# A nanobody against a DUF5615 domain-containing protein

The surface our binder covers has three parts: an exposed strand, a short loop, and a helix that displays small hydrophobic, aromatic and charged side chains. It belongs to a DUF5615 domain-containing protein from unclassified Chloroflexota.

Here is the target: MRLLVDEALASDELMARLRTAGHHVETTEKGVLDAAVWRYAQETELTVLTGNAGDFMAEAQRTPDHHGLLVVYGERDPVKRMRAADIAGAVEHVREVCGEVLRGARLALNEWRHPPDA

And here is the starting nanobody: EVQLAESGGGLVEPGGSLRLSCAASGRTSSIYTMGWGRQAPGKQRELVATINSGGKPDYVDSVKGRFTISRDNAKNTVYLQMNSLKPEDTAVYYCNAILTSPGVVLSSSWGQGTQVTVSS

Backbone model:
């Protein structure tokens, strides 16, 4: 997939896992406003991957034909918290089910955990 | 590195007009989008108008029909025509450039700001 990963979520491990899986991955520096990130993503056909849905949800509602929004929500239970491997696995699950290009999809990756294969 | 120089702010009565200018210098080839943000006292900074290298504008709803953004690519300059100004438009207006860099990292550069005050 073609991904734009929010700076707060963009750990070295996550970025490496996504790139190893064959995704095209971009990121942002701290301080770039969400509206600017969103416009860039739509013009360059990137799916936004964020840990903070905030303004991105509003932008997605304004853009019904957008290129996808993937959200990692925080979990109170530490056992349910998504680590880099969980996030990368969930992205793979979305790719397997929905394909390389998301149109208008807003997905909580917490619901897309890929069970380990035997 | 990109430097942004704004001008055109001031004090104006409600219903009045102002035109802001912003000239970009430095590594202007890395600029993807130019625009204007504003920050009113006690509020977070918001983008109000942006324009890409192809000249396609985008606006927040609160300024649509009143503000017009335009770009002179030869001068690396962006303009914001502000008509039908309201007291709610009172803010420091900041020029913004969205930059792309090697390694596909998106970054932002901001000017120093120019005050716009709409008061009777």
């Amino acid at each position: 997939m073609r991904l734009l990963v929010d700076e707060a979520l963009a750990s070295d491990e996550l970025m490496a896992r996504l790139r190893t899986a064959g995704h095209h991955v971009e990121t942002t520096e701290k301080g770039v406003l969400d509206a600017a990130v969103w416009r860039y993503a739509q013009e360059t056909e990137l799916t936004v991957l964020t840990g903070n849905a905030g303004d991105f949800m509003a932008e997605a509602q304004r853009t019904p034909d957008h290129h996808g929004l993937l959200v990692v929500y925080g979990e109170r239970d530490p056992v349910k918290r998504m680590r880099a491997a969980d996030i990368a696995g969930a992205v793979e699950h979305v790719r397997e089910v929905c394909g390389e290009v998301l149109r208008g999809a807003r997905l909580a990756l917490n619901e897309w955990r890929h069970p380990p294969d035997a | 590195e990109v430097q942004l120089a704004e001008s055109g702010g001031g004090l104006v009565e409600p219903g009045g007009s102002l035109r802001l200018s912003c000239a970009a210098s430095g590594r202007t080839s890395s600029i993807y989008t130019m625009g204007w943000g504003r920050q009113a006292p006690g509020k977070q900074r918001e983008l109000v108008a942006t324009i890409n290298s192809g000249g396609k504008p985008d606006y927040v709803d609160s300024v649509k029909g009143r503000f017009t953004i335009s770009r002179d690519n030869a001068k690396n300059t962006v303009y914001l025509q502000m008509n039908s100004l309201k007291p709610e438009d009172t803010a420091v207006y900041y020029c913004n450039a969205i930059l792309t860099s090697p390694g596909v990292v998106l970054s932002s550069s901001w000017g120093q700001g120019t005050q716009v005050t709409v008061s009777s």

Nothing has been assayed; the structures and all effects on binding are a model's predictions. Numbering runs sequentially along each chain, with no antibody scheme.

At the start, the binder's CDR3 pairs its backbone with target Thr27 and Glu29. CDR1 and CDR2 meet the target helix at Arg39, Tyr40 and Glu43, while the framework covers target Leu33, Ala35 and Ala36. We compare each candidate with its parent, the best design so far.

## 1. Y32L/V104H

With Y32L/V104H, computed binding goes down. Leucine still touches target Tyr40 but cannot make the tyrosine's hydrogen bond to Glu43. Histidine keeps the valine's contacts and adds target His24. The lost bond is a plausible cause, though we cannot separate the replacements.

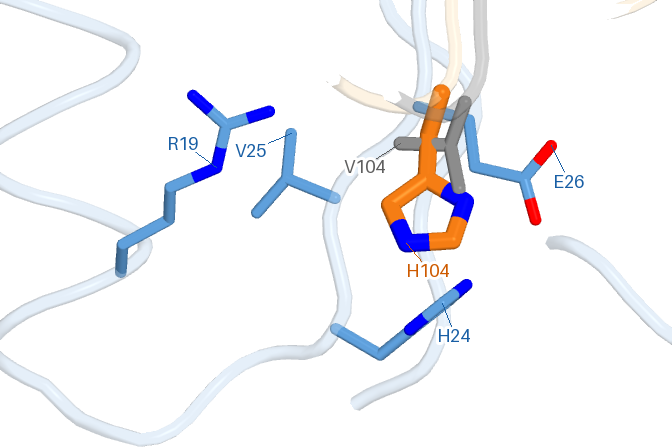
V104H near target Arg19, His24, Val25 and Glu26, with the old side chain gray, the new one orange and target residues blue. Each close-up shows one of several predicted models, with close polar atoms joined by dashes; a bond that most other predictions lack is treated as absent in the text.

## 2. Y32A

Y32A is expected to hurt. Alanine in this CDR1 position stays against target Tyr40, but the hydrogen bond to Glu43 disappears, and binder Val105 loses touch with target Glu29. A methyl group seems a poor substitute for the ring and its hydroxyl.

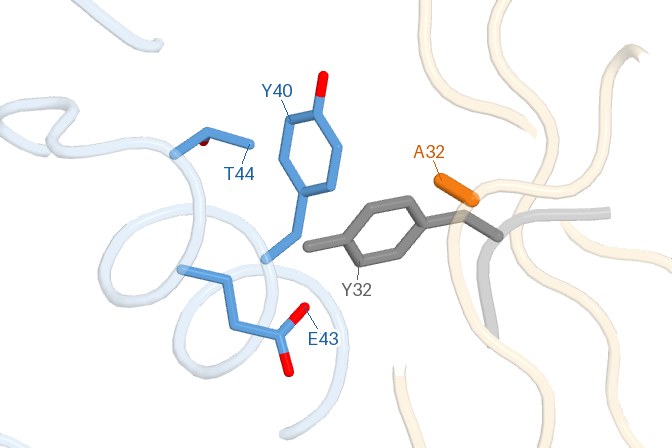
Y32A beside target Tyr40, Glu43 and Thr44.

## 3. L106Y/S107E

L106Y/S107E sends computed binding far down. In the parent, binder Leu106 nestles against target Thr28, Val37 and Tyr40, and binder Ser107 lies on target Glu29. The candidate cannot be placed reliably, so crowding by tyrosine and repulsion between glutamates remain guesses.

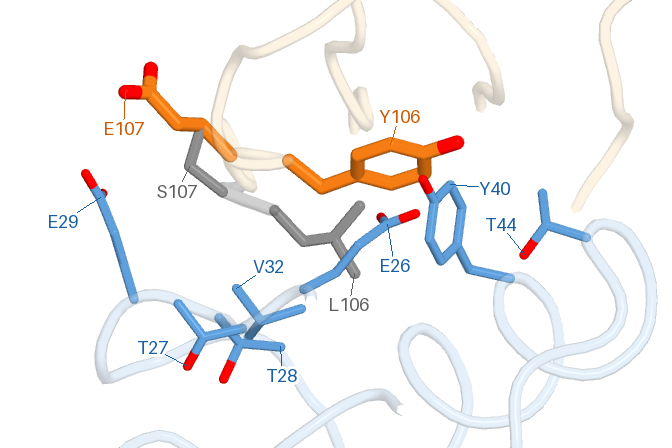
L106Y/S107E laid onto the parent's pose, with target Glu26 to Glu29, Val32 and Tyr40.

## 4. K56R/I98L

For K56R/I98L, computed binding goes up, and this becomes the parent. In CDR2, arginine keeps the backbone hydrogen bond to target Arg39. In CDR3, position 98 shifts its contact from target Ala36 to Tyr40. Leucine may fit that ring better, but either replacement could be responsible.

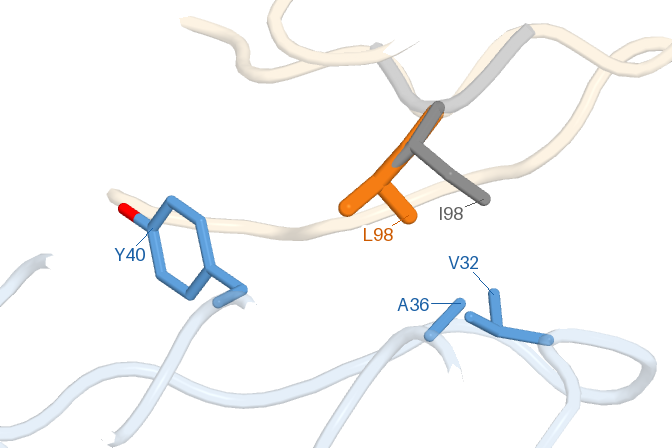
I98L among target Val32, Ala36 and Tyr40.

## 5. V104Y/L106F

V104Y/L106F lowers computed binding. The backbone pairing survives, and tyrosine reaches target His24. Phenylalanine, however, trades target Thr28 for Glu26, and binder Thr100 comes off target Tyr40. Perhaps the rings disturb how CDR3 sits.

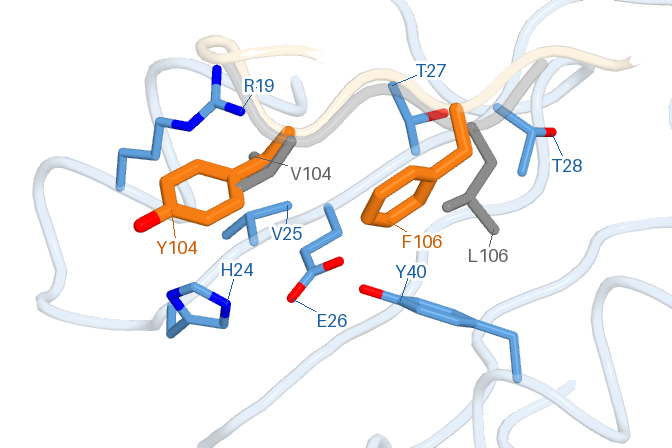
V104Y/L106F with target Arg19, His24 to Thr28, and Tyr40.

## 6. N52P

Next is N52P, which is expected to hurt. The CDR2 asparagine hydrogen-bonds to target Glu43, whereas proline only rests against Arg39. Proline has no hydrogen bond donor and restricts the backbone, and either could matter.

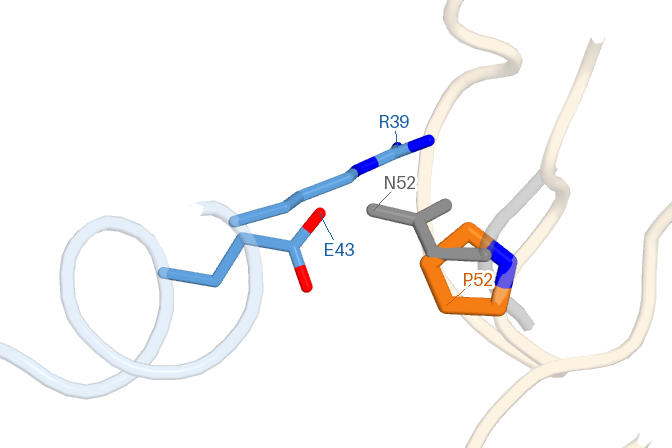
N52P beside target Arg39 and Glu43.

## 7. T100Y/V104T

After T100Y/V104T, computed binding falls. Position 100 touches target Tyr40 either way. The new Thr104 adds hydrogen bonds to target Arg19 and the Val25 backbone, while binder Val105 loses target Thr27. These contacts offer no clear explanation; extra hydrogen bonds do not guarantee a gain.

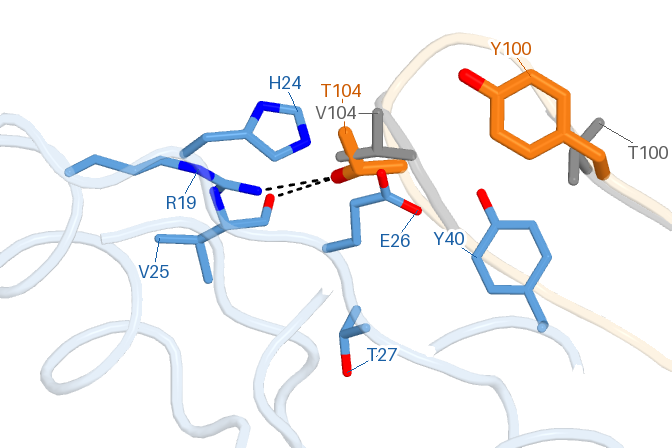
T100Y/V104T with target Arg19, His24 to Thr27, and Tyr40.

## 8. L106N

L106N takes computed binding down. Asparagine retains the leucine's contacts, including target Thr28 and Tyr40, and adds hydrogen bonds to Glu26 and the Thr27 backbone. Those bonds may not repay the cost of taking an amide out of water.

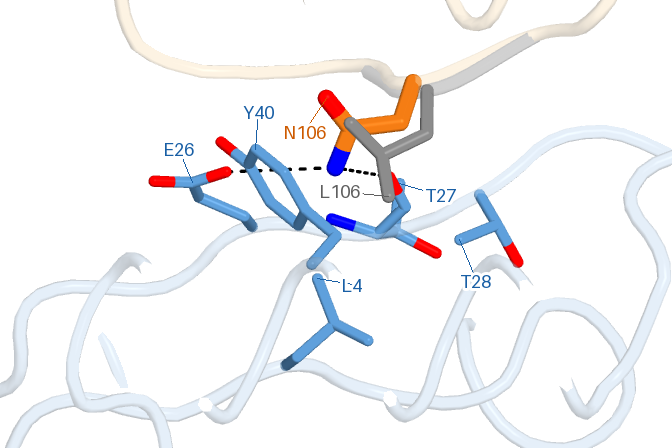
L106N among target Leu4, Glu26, Thr27, Thr28 and Tyr40.

## 9. Y32T

Y32T is expected to weaken binding. Threonine only grazes target Tyr40 and makes no bond to Glu43. It has a hydroxyl, as tyrosine does, but apparently on too short a side chain.

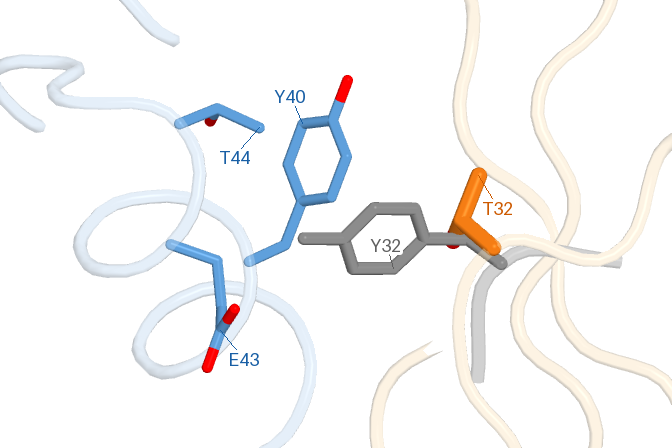
Y32T near target Tyr40, Glu43 and Thr44.

## 10. T50S/S108N

With T50S/S108N, computed binding drops. Serine preserves the CDR2 threonine's hydrogen bonds to target Arg39, and asparagine in CDR3 makes fuller contact with target Val32. The contacts leave this result unexplained.

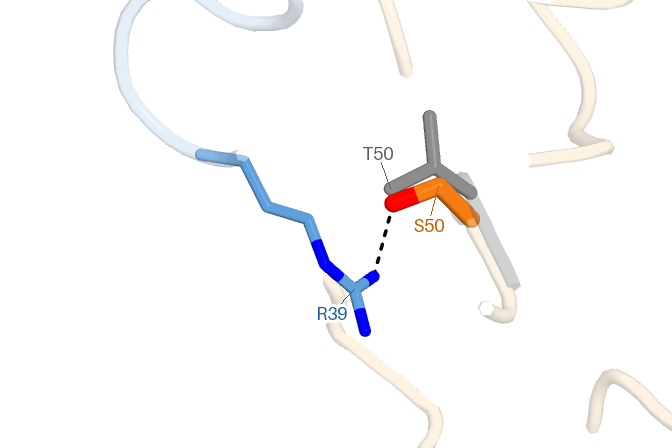
T50S beside target Arg39.

## 11. L106F/S107I

L106F/S107I is expected to hurt badly. The parent's residues lie along target Thr27 to Glu29, but the candidate's placement is too uncertain to read. Candidate 5 held its pose with the same phenylalanine, which casts suspicion on the isoleucine or on the combination.

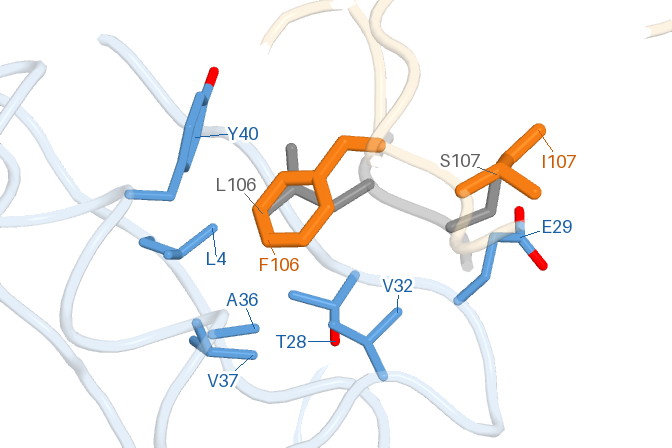
L106F/S107I with target Leu4, Thr28, Glu29, Val32, Ala36, Val37 and Tyr40.

## 12. Y32K

Y32K brings computed binding down. Lysine lies against target Tyr40, but forms no salt bridge with Glu43 to replace the tyrosine's hydrogen bond. Binder Leu98 picks up target Ala36, evidently without making up the difference.

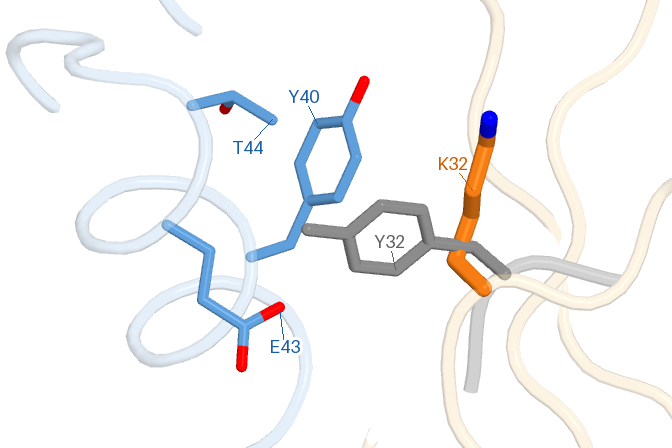
Y32K beside target Tyr40, Glu43 and Thr44.

## 13. L98T

Now L98T, and computed binding goes down. Threonine gives up the leucine's contact with target Tyr40 and merely brushes Ala36. Nearby, binder Leu106 gains target Val37 and binder Val105 loses target Thr27. Position 98 seems to benefit from leucine's hydrophobic reach.

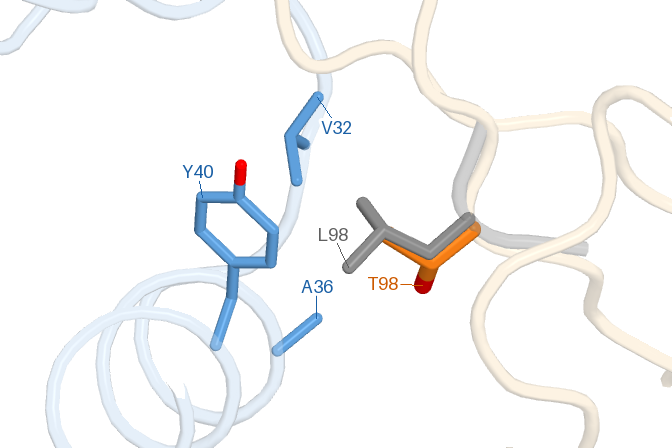
L98T among target Val32, Ala36 and Tyr40.

## 14. L106Q/S107W

For L106Q/S107W, computed binding falls steeply. No trustworthy arrangement replaces the parent's fit along target Thr27 to Glu29. A polar group in place of leucine could be costly, as could a large ring in place of serine.

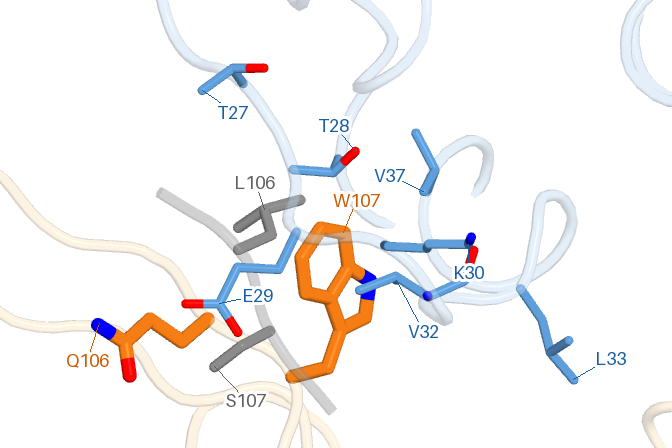
L106Q/S107W overlaid on the parent's pose, with target Thr27 to Lys30, Val32, Leu33 and Val37.

## 15. G103A/L106I

G103A/L106I leaves computed binding about level, so the parent stays. Glycine only skims target Arg19, and alanine finds no lasting partner. Isoleucine keeps the backbone pairing and the contacts with target Thr28 and Tyr40, suggesting that a similar aliphatic side chain is tolerated.

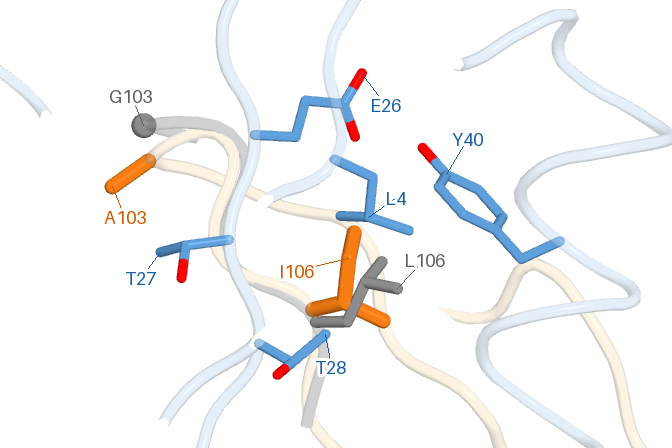
G103A/L106I with target Leu4, Glu26 to Thr28, and Tyr40.

## 16. V104R

V104R is expected to help, and we carry it forward. Arginine keeps the valine's backbone bond to target Thr27, and adds a salt bridge to Glu26 and a hydrogen bond to His24. A long, positive side chain plausibly suits this acidic spot on the strand.

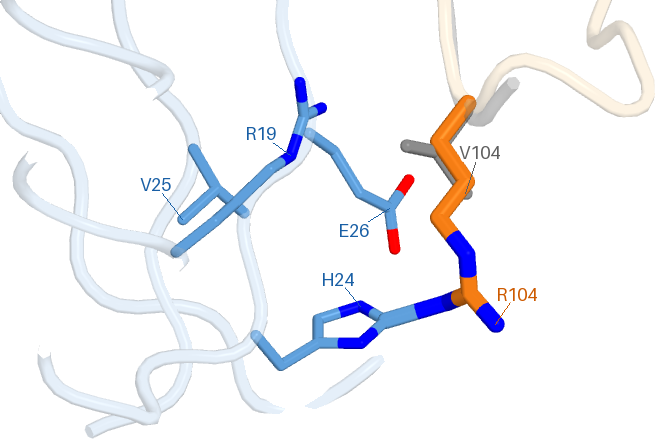
V104R near target Arg19, His24, Val25 and Glu26.

## 17. D58P

With D58P, computed binding declines. Aspartate and proline both touch target Arg39, so the contacts alone do not say why. Losing a negative charge beside arginine, or constraining the CDR2 backbone, may contribute.

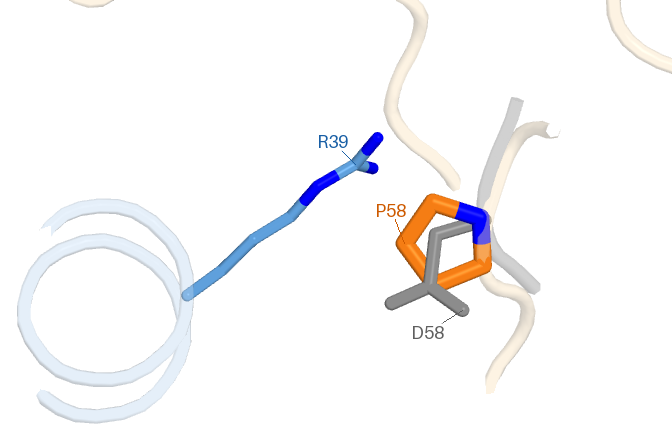
D58P beside target Arg39.

## 18. L98W/R104A

L98W/R104A drives computed binding sharply down, and the pose becomes unreliable. Alanine cannot make the arginine's side-chain bonds to target His24 and Glu26. Tryptophan may also overfill the leucine's place against target Ala36 and Tyr40, but we cannot apportion the loss.

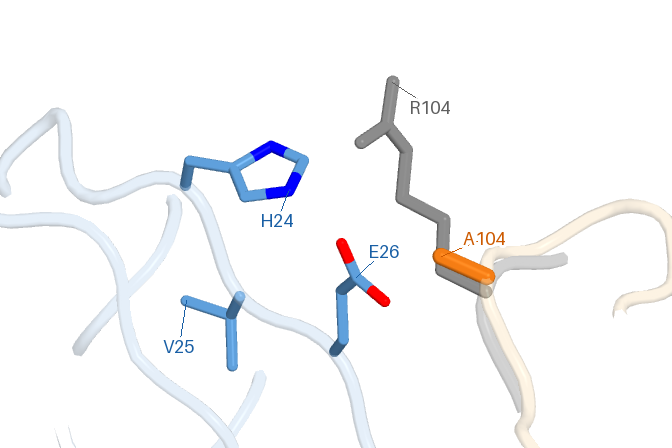
R104A with target His24, Val25 and Glu26.

## 19. R104G/S108M

With R104G/S108M, computed binding goes up, and both replacements are kept. Glycine surrenders target His24 and Glu26 but retains the backbone bond to Thr27. Where serine touches only target Val32, methionine spreads across Val32, Leu33 and Ala36. Binder Tyr32 also settles against target Glu43 and Thr44. The added hydrophobic contact may outweigh the lost salt bridge, though glycine's flexibility could contribute too.

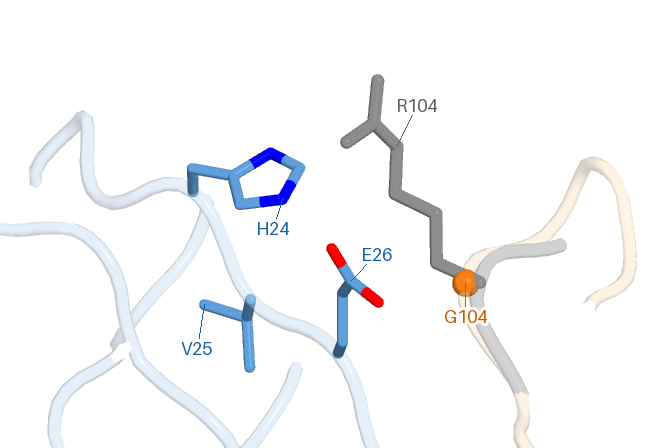
R104G beside target His24, Val25 and Glu26.

## The resulting design

The best design is candidate 19, carrying K56R/I98L/V104G/S108M relative to the start. Its computed binding is far better than the starting nanobody's, and its interface is predicted with moderate confidence.

Here is its sequence: EVQLAESGGGLVEPGGSLRLSCAASGRTSSIYTMGWGRQAPGKQRELVATINSGGRPDYVDSVKGRFTISRDNAKNTVYLQMNSLKPEDTAVYYCNALLTSPGGVLSMSWGQGTQVTVSS

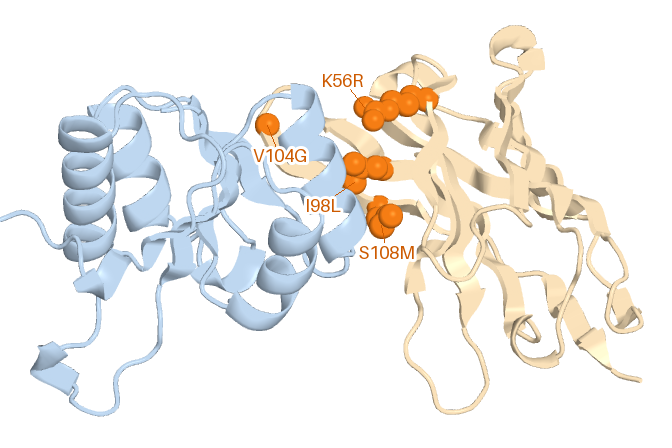
The final complex, with the target pale blue, the binder pale orange and side chains that differ from the start as orange spheres.

## What this target wants from a binder

Along the strand and loop, the predictions favor a CDR3 whose backbone, at positions 104 and 106, pairs with target Thr27 and Glu29. They prefer leucine at binder position 106, with isoleucine apparently tolerated. Arginine improves on valine at 104, yet its salt bridge is dispensable when glycine there comes with Met108, which covers target Val32, Leu33 and Ala36 beside framework Leu47 and Trp110.

On the helix, they favor binder Tyr32 spanning target Tyr40 and Glu43, binder Asn52 hydrogen-bonding to that glutamate, and a medium hydrophobic residue such as Leu98 against the target's ring. Binder Thr50, Arg56 and Asp58 gather around target Arg39.

They disfavor trading away binder Tyr32, proline at 52 or 58, and small polar residues at 98 or 106. The largest predicted losses come with a bigger residue at 107 or tryptophan at 98. Each was paired with another replacement, so keeping 107 small and 98 moderate is a precaution rather than a proven rule.